Mutational analysis of a nanobody designed against MutT

The target is the DNA mismatch repair protein MutT, with the sequence: MKVSTLCYINDGFKTLMLHRTKKENDMHKGKWNGLGGKLESGESPEECVKREVFEESGLKISSPILRGIITFPEFDTQNDWLVFIYTTNKFKGKLIESDEGDLDWIPNQKINTLNLWEGDKIFMEWLQKEKFFSAKFIYKKGVLKNYNVIFY

The starting nanobody, numbered sequentially along its chain, is: QVQLQESGGGLVQAGGSLRLSCAASGRLSSLYLVGWFRQAPGKEREFVTAINVKGDSTNYADSVKGRFTISRDNAKNTAYLQMNSLKPEDTAVYYCAGTRVFPTDNPGTWTYWGQGTQVTVSS

Modelled complex:
């Protein structure tokens, strides 16, 4: 099982999104994502999300809020993924160029017009709720087949 | 909990000005956005303007751009709406609103609401 973090940095009106364009063997190529990556040995999810956001964007975030967790069985055909979903509106610094693609501030109401994973369109709506979520999203060959969610 | 209370509404002639206030009973700085919606009789509640927690970014509905200005003073727990060059079409109940979550212009994504204050613009 692979464990990762995903963070949506939001200034109230716009969300920082990464358009995955720059790596050849990227399963996310052409998609827009939040910022994040895999936990390193010994990291907590909070340590990971701060490190990955800084490495990808140059921004130092504080007080990331854990919104939910999502299991993606066999997302890359070989591995199950467990993803910790964070948001924050507390950030400092200037954007740098990302090695993985192009960073852009996207108006919140336009996010659903982007080329997102279909499951991302679903759980990003849950970020508008003041409830923690635990979910499972089942993809086969890049196509969302089924999901379920529990809100706490 | 944040509770919001509007004040400053009233009757004003077209071309006039009015300043609305929104006082918070909790910490205004706990809100990602604070803003204003309005509802004319027989119409849906519509977005007017919002300002982020830092006060450095704003959004305005097209119908009010250049005439209305939102501001917030987190130390005084108050947000303001300066309305200039008022038109009869601006007649509505004005609601202060706030949210702590990932907001949009949709009123349903906003959590905290005041009771409303009437603004009437006579021709």
């Amino acid at each position: 099982m692979k464990v990762s973090t995903l963070c949506y940095i939001n200034d109230g009106f716009k969300t920082l999104m990464l358009h995955r364009t720059k790596k050849e063997n990227d399963m996310h190529k052409g998609k827009w994502n939040g910022l994040g990556g895999k936990l390193e040995s010994g990291e907590s999810p909070e340590e990971c999300v701060k490190r990955e956001v800084f490495e990808e964007s140059g921004l130092k975030i504080s007080s990331p809020i854990l919104r939910g967790i999502i299991t993606f069985p066999e997302f890359d055909t070989q591995n199950d993924w467990l993803v910790f979903i964070y948001t924050t509106n507390k950030f400092k610094g200037k954007l740098i160029e990302s090695d993985e693609g192009d960073l852009d501030w996207i108006p919140n109401q336009k996010i659903n017009t982007l080329n997102l994973w279909e499951g991302d369109k679903i759980f990003m709506e849950w970020l508008q709720k003041e409830k923690f979520f635990s979910a499972k999203f089942i993809y086969k060959k890049g196509v969302l087949k089924n999901y379920n969610v529990i809100f706490y | 909990q944040v509770q919001l209370q509007e004040s400053g509404g009233g009757l004003v002639q077209a071309g006039g000005s009015l300043r609305l206030s929104c006082a918070a009973s909790g910490r205004l700085s706990s809100l990602y956005l604070v803003g204003w919606f309005r509802q004319a009789p027989g119409k849906e509640r519509e977005f007017v303007t919002a300002i982020n927690v830092k006060g450095d970014s704003t959004n305005y509905a097209d119908s009010v751009k250049g005439r209305f200005t939102i501001s917030r003073d987190n130390a005084k727990n108050t947000a303001y709406l300066q309305m200039n060059s008022l038109k009869p079409e601006d007649t509505a109940v004005y609601y202060c609103a706030g949210t702590r979550v990932f907001p949009t212009d949709n009123p349903g994504t906003w959590t905290y609401w005041g009771q409303g204050t009437q603004v009437t613009v006579s021709s």

All structures and effects on binding described here are computed predictions rather than measurements.

The first mutant combines N59I, R100K and P103E, and is predicted to bind far more weakly than the starting design. In the original binder, N59 in CDR2 rests against target F13, while R100 and P103 in CDR3 only graze the target. The mutant cannot be placed reliably, so the loss cannot be traced to any one mutation.

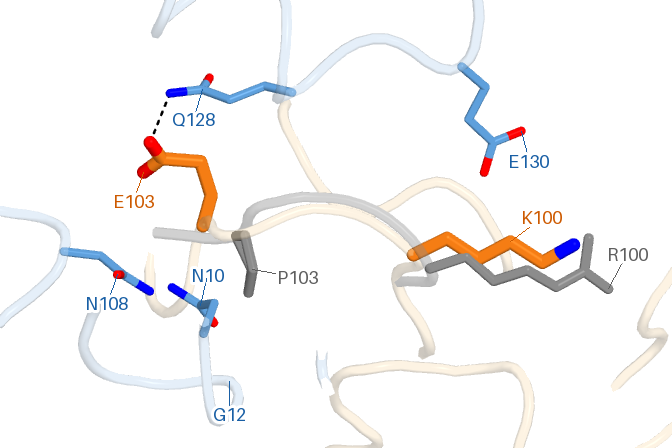
P103E and R100K beside target N10, G12, N108 and E130, with old side chains in gray, new ones in orange and target residues in blue. Each close-up shows one of several predicted models, with close polar atoms joined by dashes; the description keeps to bonds found in a majority of the models.

With K54S, S57D and F102S, the modelled interface deteriorates sharply. Binder K54 originally hydrogen-bonds to the backbone of target F91, S57 lies against target F13, and F102 sits among target Y8, T15, I111, L127 and their neighbours. Serine could hardly fill that largely hydrophobic pocket, although the other mutations may also explain why no dependable pose emerges.

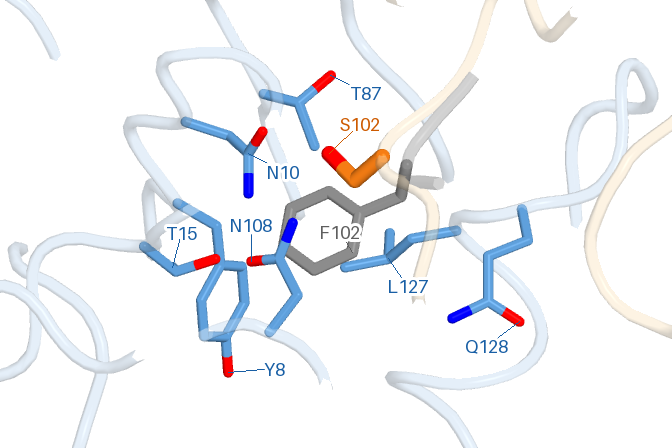
F102S and the surrounding target Y8, N10, T15, T87, L127 and Q128.

A mutant carrying A50I, F102L and P103R is predicted to bind much worse. Leucine keeps position 102 hydrophobic but lacks the broad, flat ring, while isoleucine adds bulk where binder A50 meets target F13 and arginine puts a long, charged side chain into CDR3. Any of these could underlie the uncertain pose, and the starting design remains the running best.

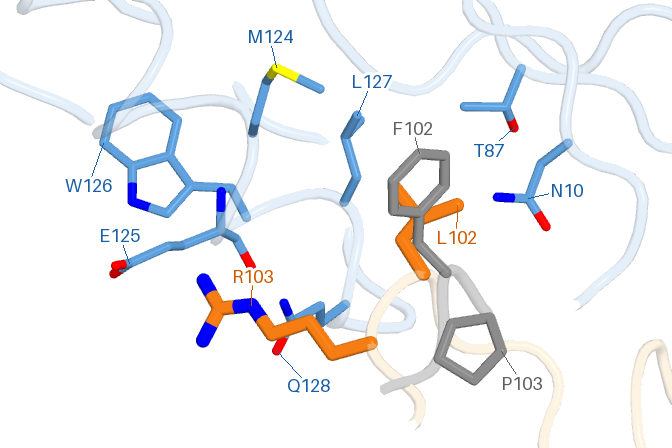
F102L and P103R laid onto the earlier design's pose, near target N10, T87, M124, L127 and Q128.

When K54R, S57A and P103A are introduced, the modelled interface improves. Binder R54 keeps the lysine's hydrogen bond to the backbone of target F91, adds one to the backbone of N89, and lies against D11 and F91, as suits arginine's broad, donor-rich tip. Binder A57 still touches target F13. The backbone of A103, which has the amide hydrogen that proline lacks, now hydrogen-bonds to target N108. In CDR1, Y32 also engages target T88 and N89 more closely, although binder R100 comes near the like charge of target R67. The credit cannot be divided, and all three mutations pass into the running best.

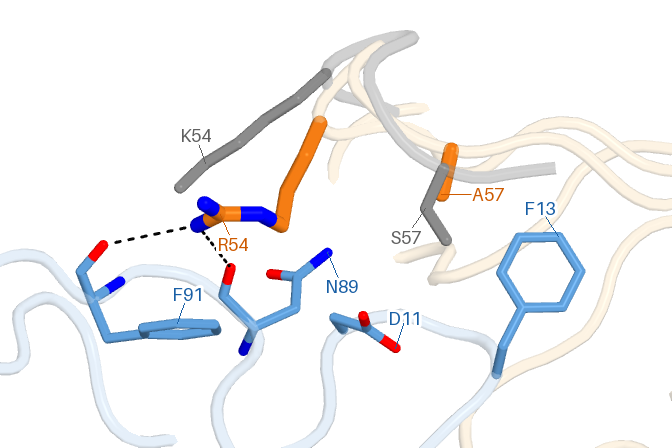
K54R and S57A with target D11, F13, N89 and F91.

The combination of Y32Q, L33F and F102W is predicted to bind far more weakly than the running best. It replaces binder Y32, which hydrogen-bonds to target T87 and the backbone of T88 and N89, and enlarges both L33, against target G12 and F13, and the pocket residue F102. Lost bonds and crowding are both plausible causes, but there is no trustworthy structure to distinguish them.

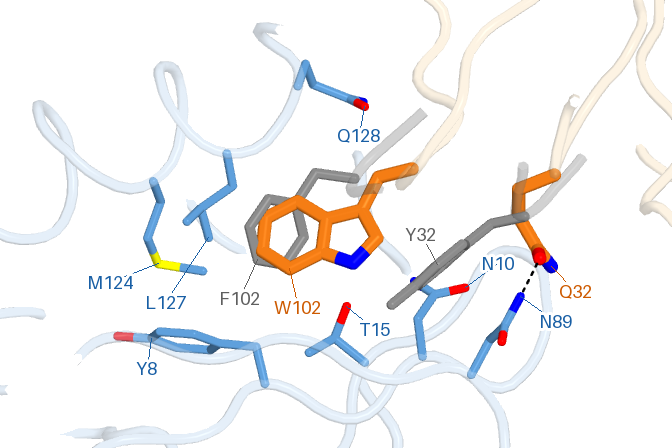
F102W and Y32Q among target Y8, N10, T15, N89, M124 and L127.

For Y32F, R100K and V101T together, the prediction is weaker binding. Without a hydroxyl, binder F32 makes none of the tyrosine's hydrogen bonds and touches only target N89. Binder K100 loses the arginine's salt bridge to target E130, although it also leaves R67. The more polar T101 gives up the valine's contacts with target N10, T87 and L127 and bonds to the backbone of Q128 instead. That new bond apparently does not offset the combined losses.

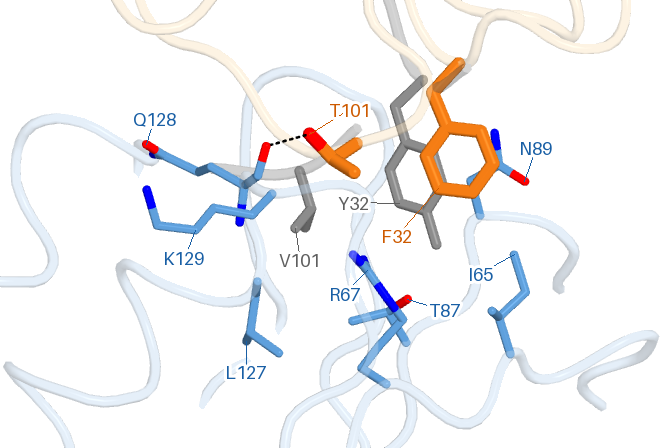
Y32F and V101T near target R67, T87, N89, L127 and Q128.

T58L alone causes the modelled interface to deteriorate. This CDR2 threonine only brushes target F13, whereas leucine reaches G12, and binder R54 gains a salt bridge with target D11. However, binder Y32 loses its hydrogen bonds to the backbone of target T88 and N89, suggesting that the added contacts come at the cost of a more valuable fit nearby.

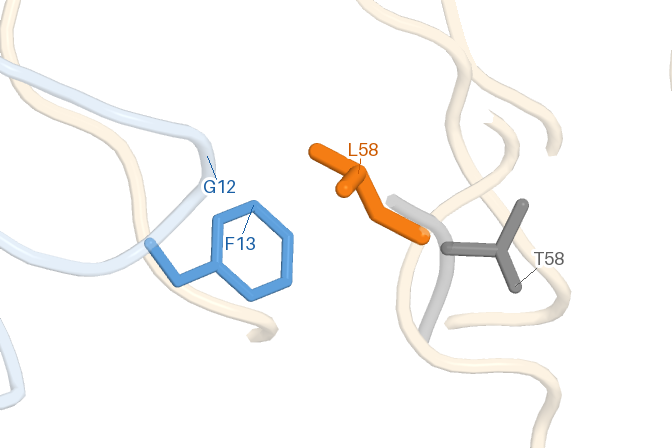
T58L next to target G12 and F13.

The L33Y mutant is predicted to bind far worse. Binder L33 lies against the target loop at G12 and F13, and with tyrosine there the complex has no reliable arrangement. Since this is the only mutation, the position itself is sensitive, probably because a long, rigid aromatic side chain does not fit so close to the loop.

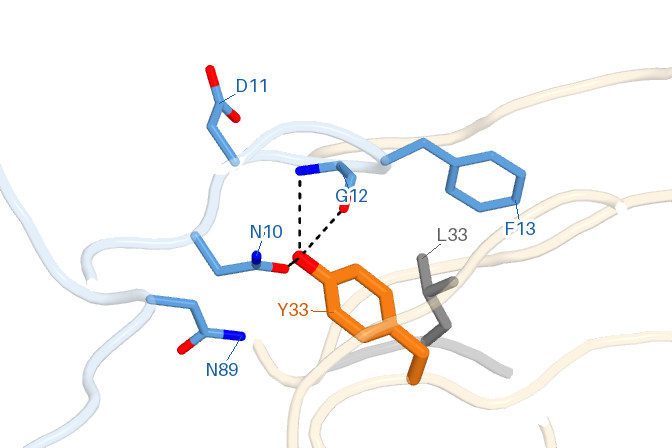
L33Y beside target N10, D11, G12, F13 and N89.

Combining Y32F, A50Y and R54T makes the modelled interface deteriorate severely. The binder loses the Y32 hydroxyl and the long R54 side chain, both of which bond to the target's T87 to F91 stretch, and acquires a large ring where A50 meets target F13. The pose is too uncertain to show which matters most.

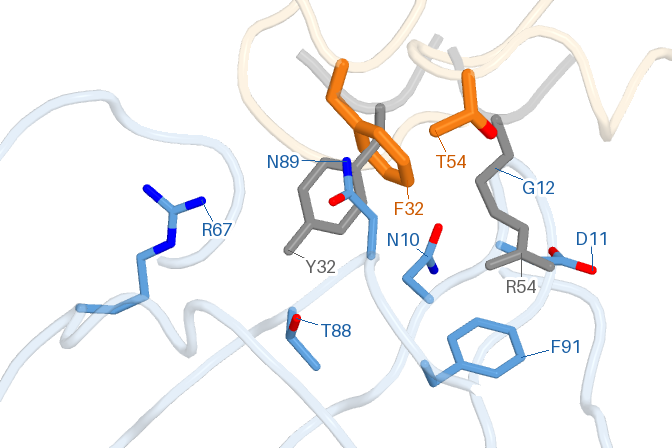
Y32F and R54T with target D11, R67, T88, N89 and F91.

With R54G, the nanobody is predicted to bind more weakly. Glycine makes no lasting contact in place of the arginine's interactions with target D11, N89 and F91, and binder Y32 also loses hydrogen bonds to target T87 and T88. CDR3 picks up contacts elsewhere without making up the loss. R54 therefore seems both to bind in its own right and to help seat CDR1.

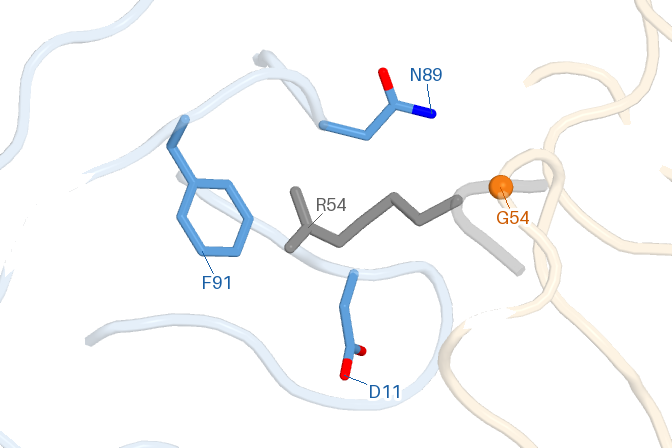
R54G facing target D11, N89 and F91.

A57L leaves predicted binding essentially unchanged. Binder L57 keeps the alanine's contact with target F13 and extends to D11, but its neighbours give ground: N52 leaves target F13, and R54 loses target D11 and its bond to N89. The gain and the losses appear to cancel, and alanine is retained.

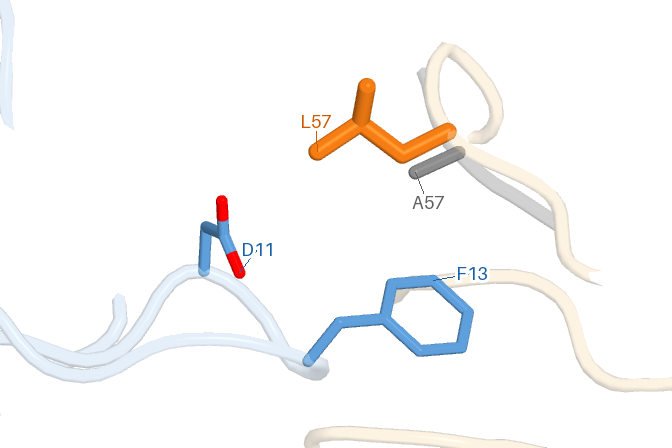
A57L against target D11 and F13.

The modelled interface is also about as good after T111F. In CDR3, the threonine's hydrogen bond to the backbone of target Q128 gives way to a phenylalanine lying against the same residue. The exchange seems an even one, and the running best keeps T111.

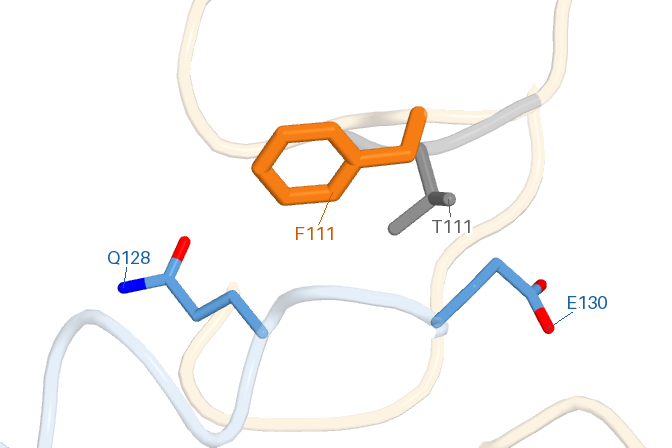
T111F near target Q128 and E130.

A57I is predicted to bind much more weakly. The contact of binder A57 with target F13 gives way to a complex that cannot be modelled with confidence. Leucine is the same size and is tolerated here, so shape is the likelier cause: isoleucine branches at its first side-chain carbon and may crowd the position close to the backbone.

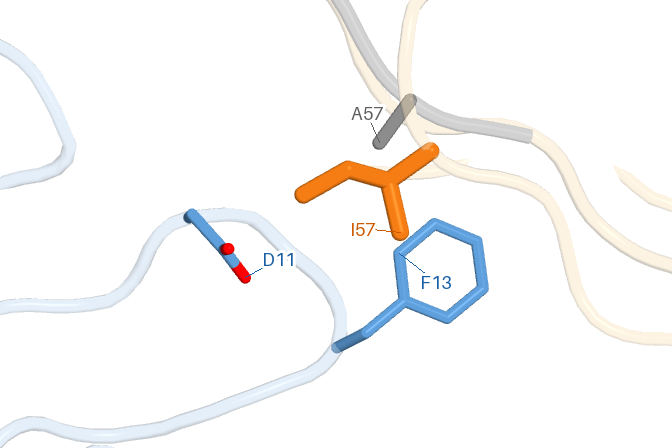
A57I alongside target D11 and F13.

R54M, T58E and F102S together give far worse predicted binding. Methionine cannot reproduce the hydrogen bonds of binder R54 to target N89 and F91, glutamate adds charge near target F13, and serine removes the ring from the hydrophobic pocket. No credible pose remains. This agrees with the earlier mutant containing F102S, although neither isolates that mutation.

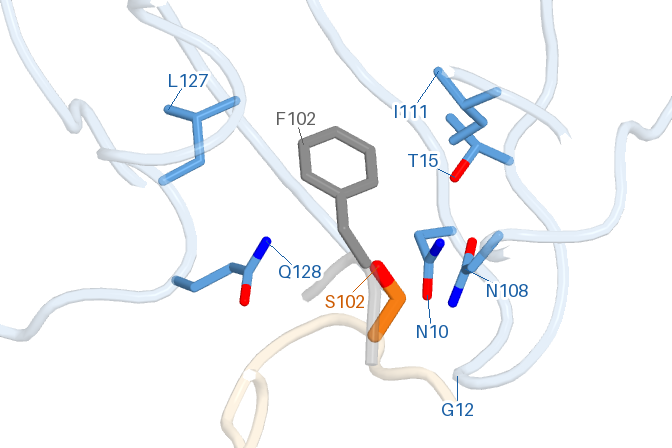
F102S laid onto the earlier design's pose, among target N10, T15, I111, L127 and Q128.

The modelled interface deteriorates greatly with R54L, T104S and G108N. Binder L54 only skims target N89. In CDR3, S104 keeps little of the threonine's contact with the target helix at N108 and Q109, and binder N108 finds no consistent partner where glycine grazed target Q128. Binder Y32 loses hydrogen bonds just as it does with R54G, which points to the missing arginine as part of the cause.

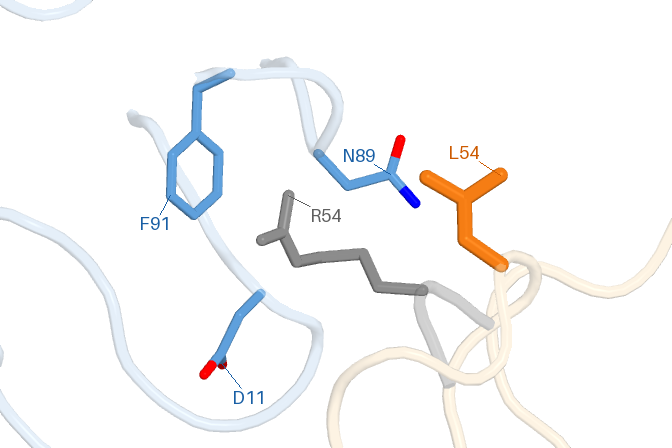
R54L opposite target D11, N89 and F91.

V53I makes no appreciable difference to predicted binding. The CDR2 valine is only marginally in contact with target N89, and isoleucine has no persistent contact at all. The position appears peripheral, and valine stays.

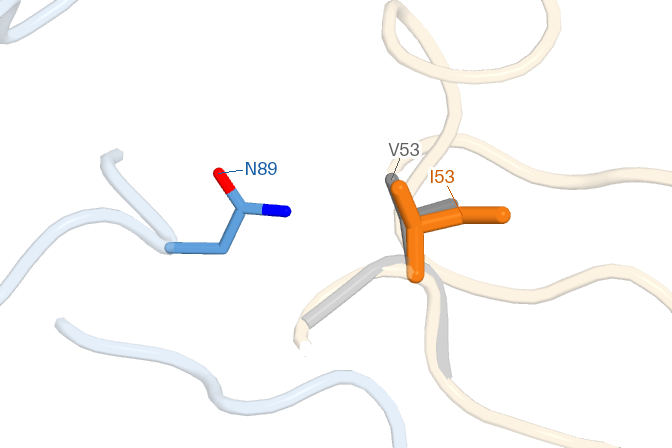
V53I near target N89.

The Y112W mutant is predicted to bind more tightly. Like the tyrosine, this CDR3 tryptophan lies against target E130 and hydrogen-bonds to it, and its larger ring may cover that loop residue better. Elsewhere, binder Q1 gains a backbone hydrogen bond to target E130 and Y32 gains a bond to target R67, while some contacts of Y32 and F102 are lost. These mixed changes do not fully explain the gain. Y112W joins the running best.

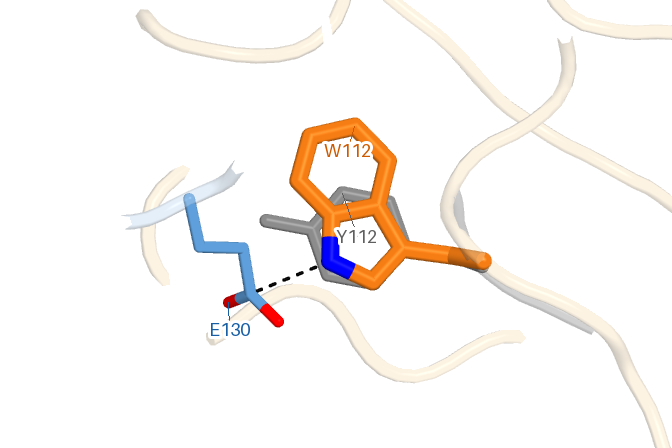
Y112W against target E130.

With R100T, the modelled interface improves. Binder R100 hydrogen-bonds to the backbone of target K129 but also presses against R67, bringing positive charges together. The short, neutral threonine rests against target Q128 instead. Relief of that repulsion plausibly outweighs the lost bond, along with the loss of the Y32 bond to target R67. Lysine, tried earlier only in combinations, retains the charge. R100T is carried forward.

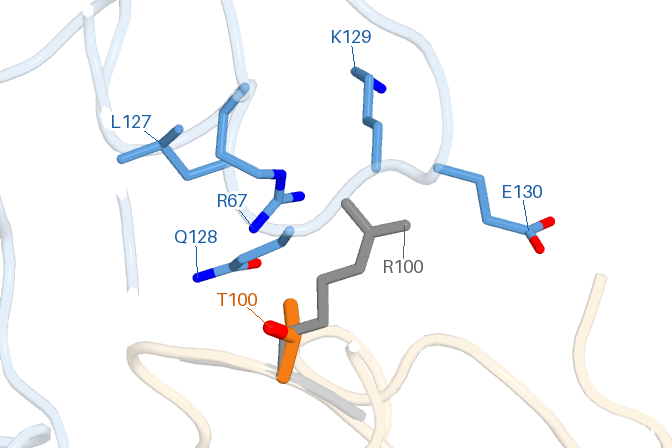
R100T among target R67, L127, Q128, K129 and E130.

The best design overall thus carries K54R, S57A, R100T, P103A and Y112W. It has a confidently modelled interface and is predicted to bind far more tightly than the starting nanobody.

Its sequence is: QVQLQESGGGLVQAGGSLRLSCAASGRLSSLYLVGWFRQAPGKEREFVTAINVRGDATNYADSVKGRFTISRDNAKNTAYLQMNSLKPEDTAVYYCAGTTVFATDNPGTWTWWGQGTQVTVSS

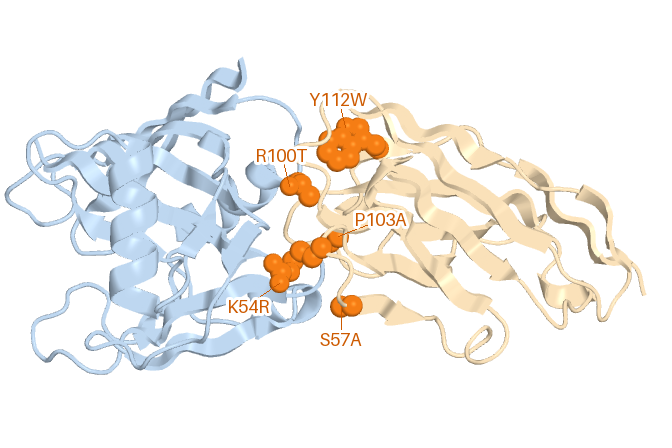
The whole final complex, with the target in pale blue, the binder in pale orange and the side chains that differ from the start as orange spheres.

Against this target, the predictions favor a binder that holds the T87 to F91 stretch through hydrogen bonds, many of them to the backbone. Binder Y32 and R54 supply these, so the preferred side chains are an aromatic ring with a hydroxyl at 32 and a long hydrogen-bond donor at 54. The target loop from D11 to F13 is met by binder L33, A50, N52, A57 and N59, and modest side chains suit it. Tyrosine at 33, isoleucine at 57 and leucine at nearby 58 each worsen predicted binding, while leucine at 57 brings no benefit.

In CDR3, the predictions favor keeping V101 and F102 against the largely hydrophobic surface around target L127, with the phenylalanine reaching Y8, I111 and M124. Every mutant replacing that ring fares much worse in the models, though always alongside other mutations. An available backbone amide at binder 103 and threonine at 104 appear to suit the target helix at N108 and Q109. Tryptophan is preferred at binder 112, against target E130, and a small neutral residue at 100, where a positive charge beside target R67 is best avoided.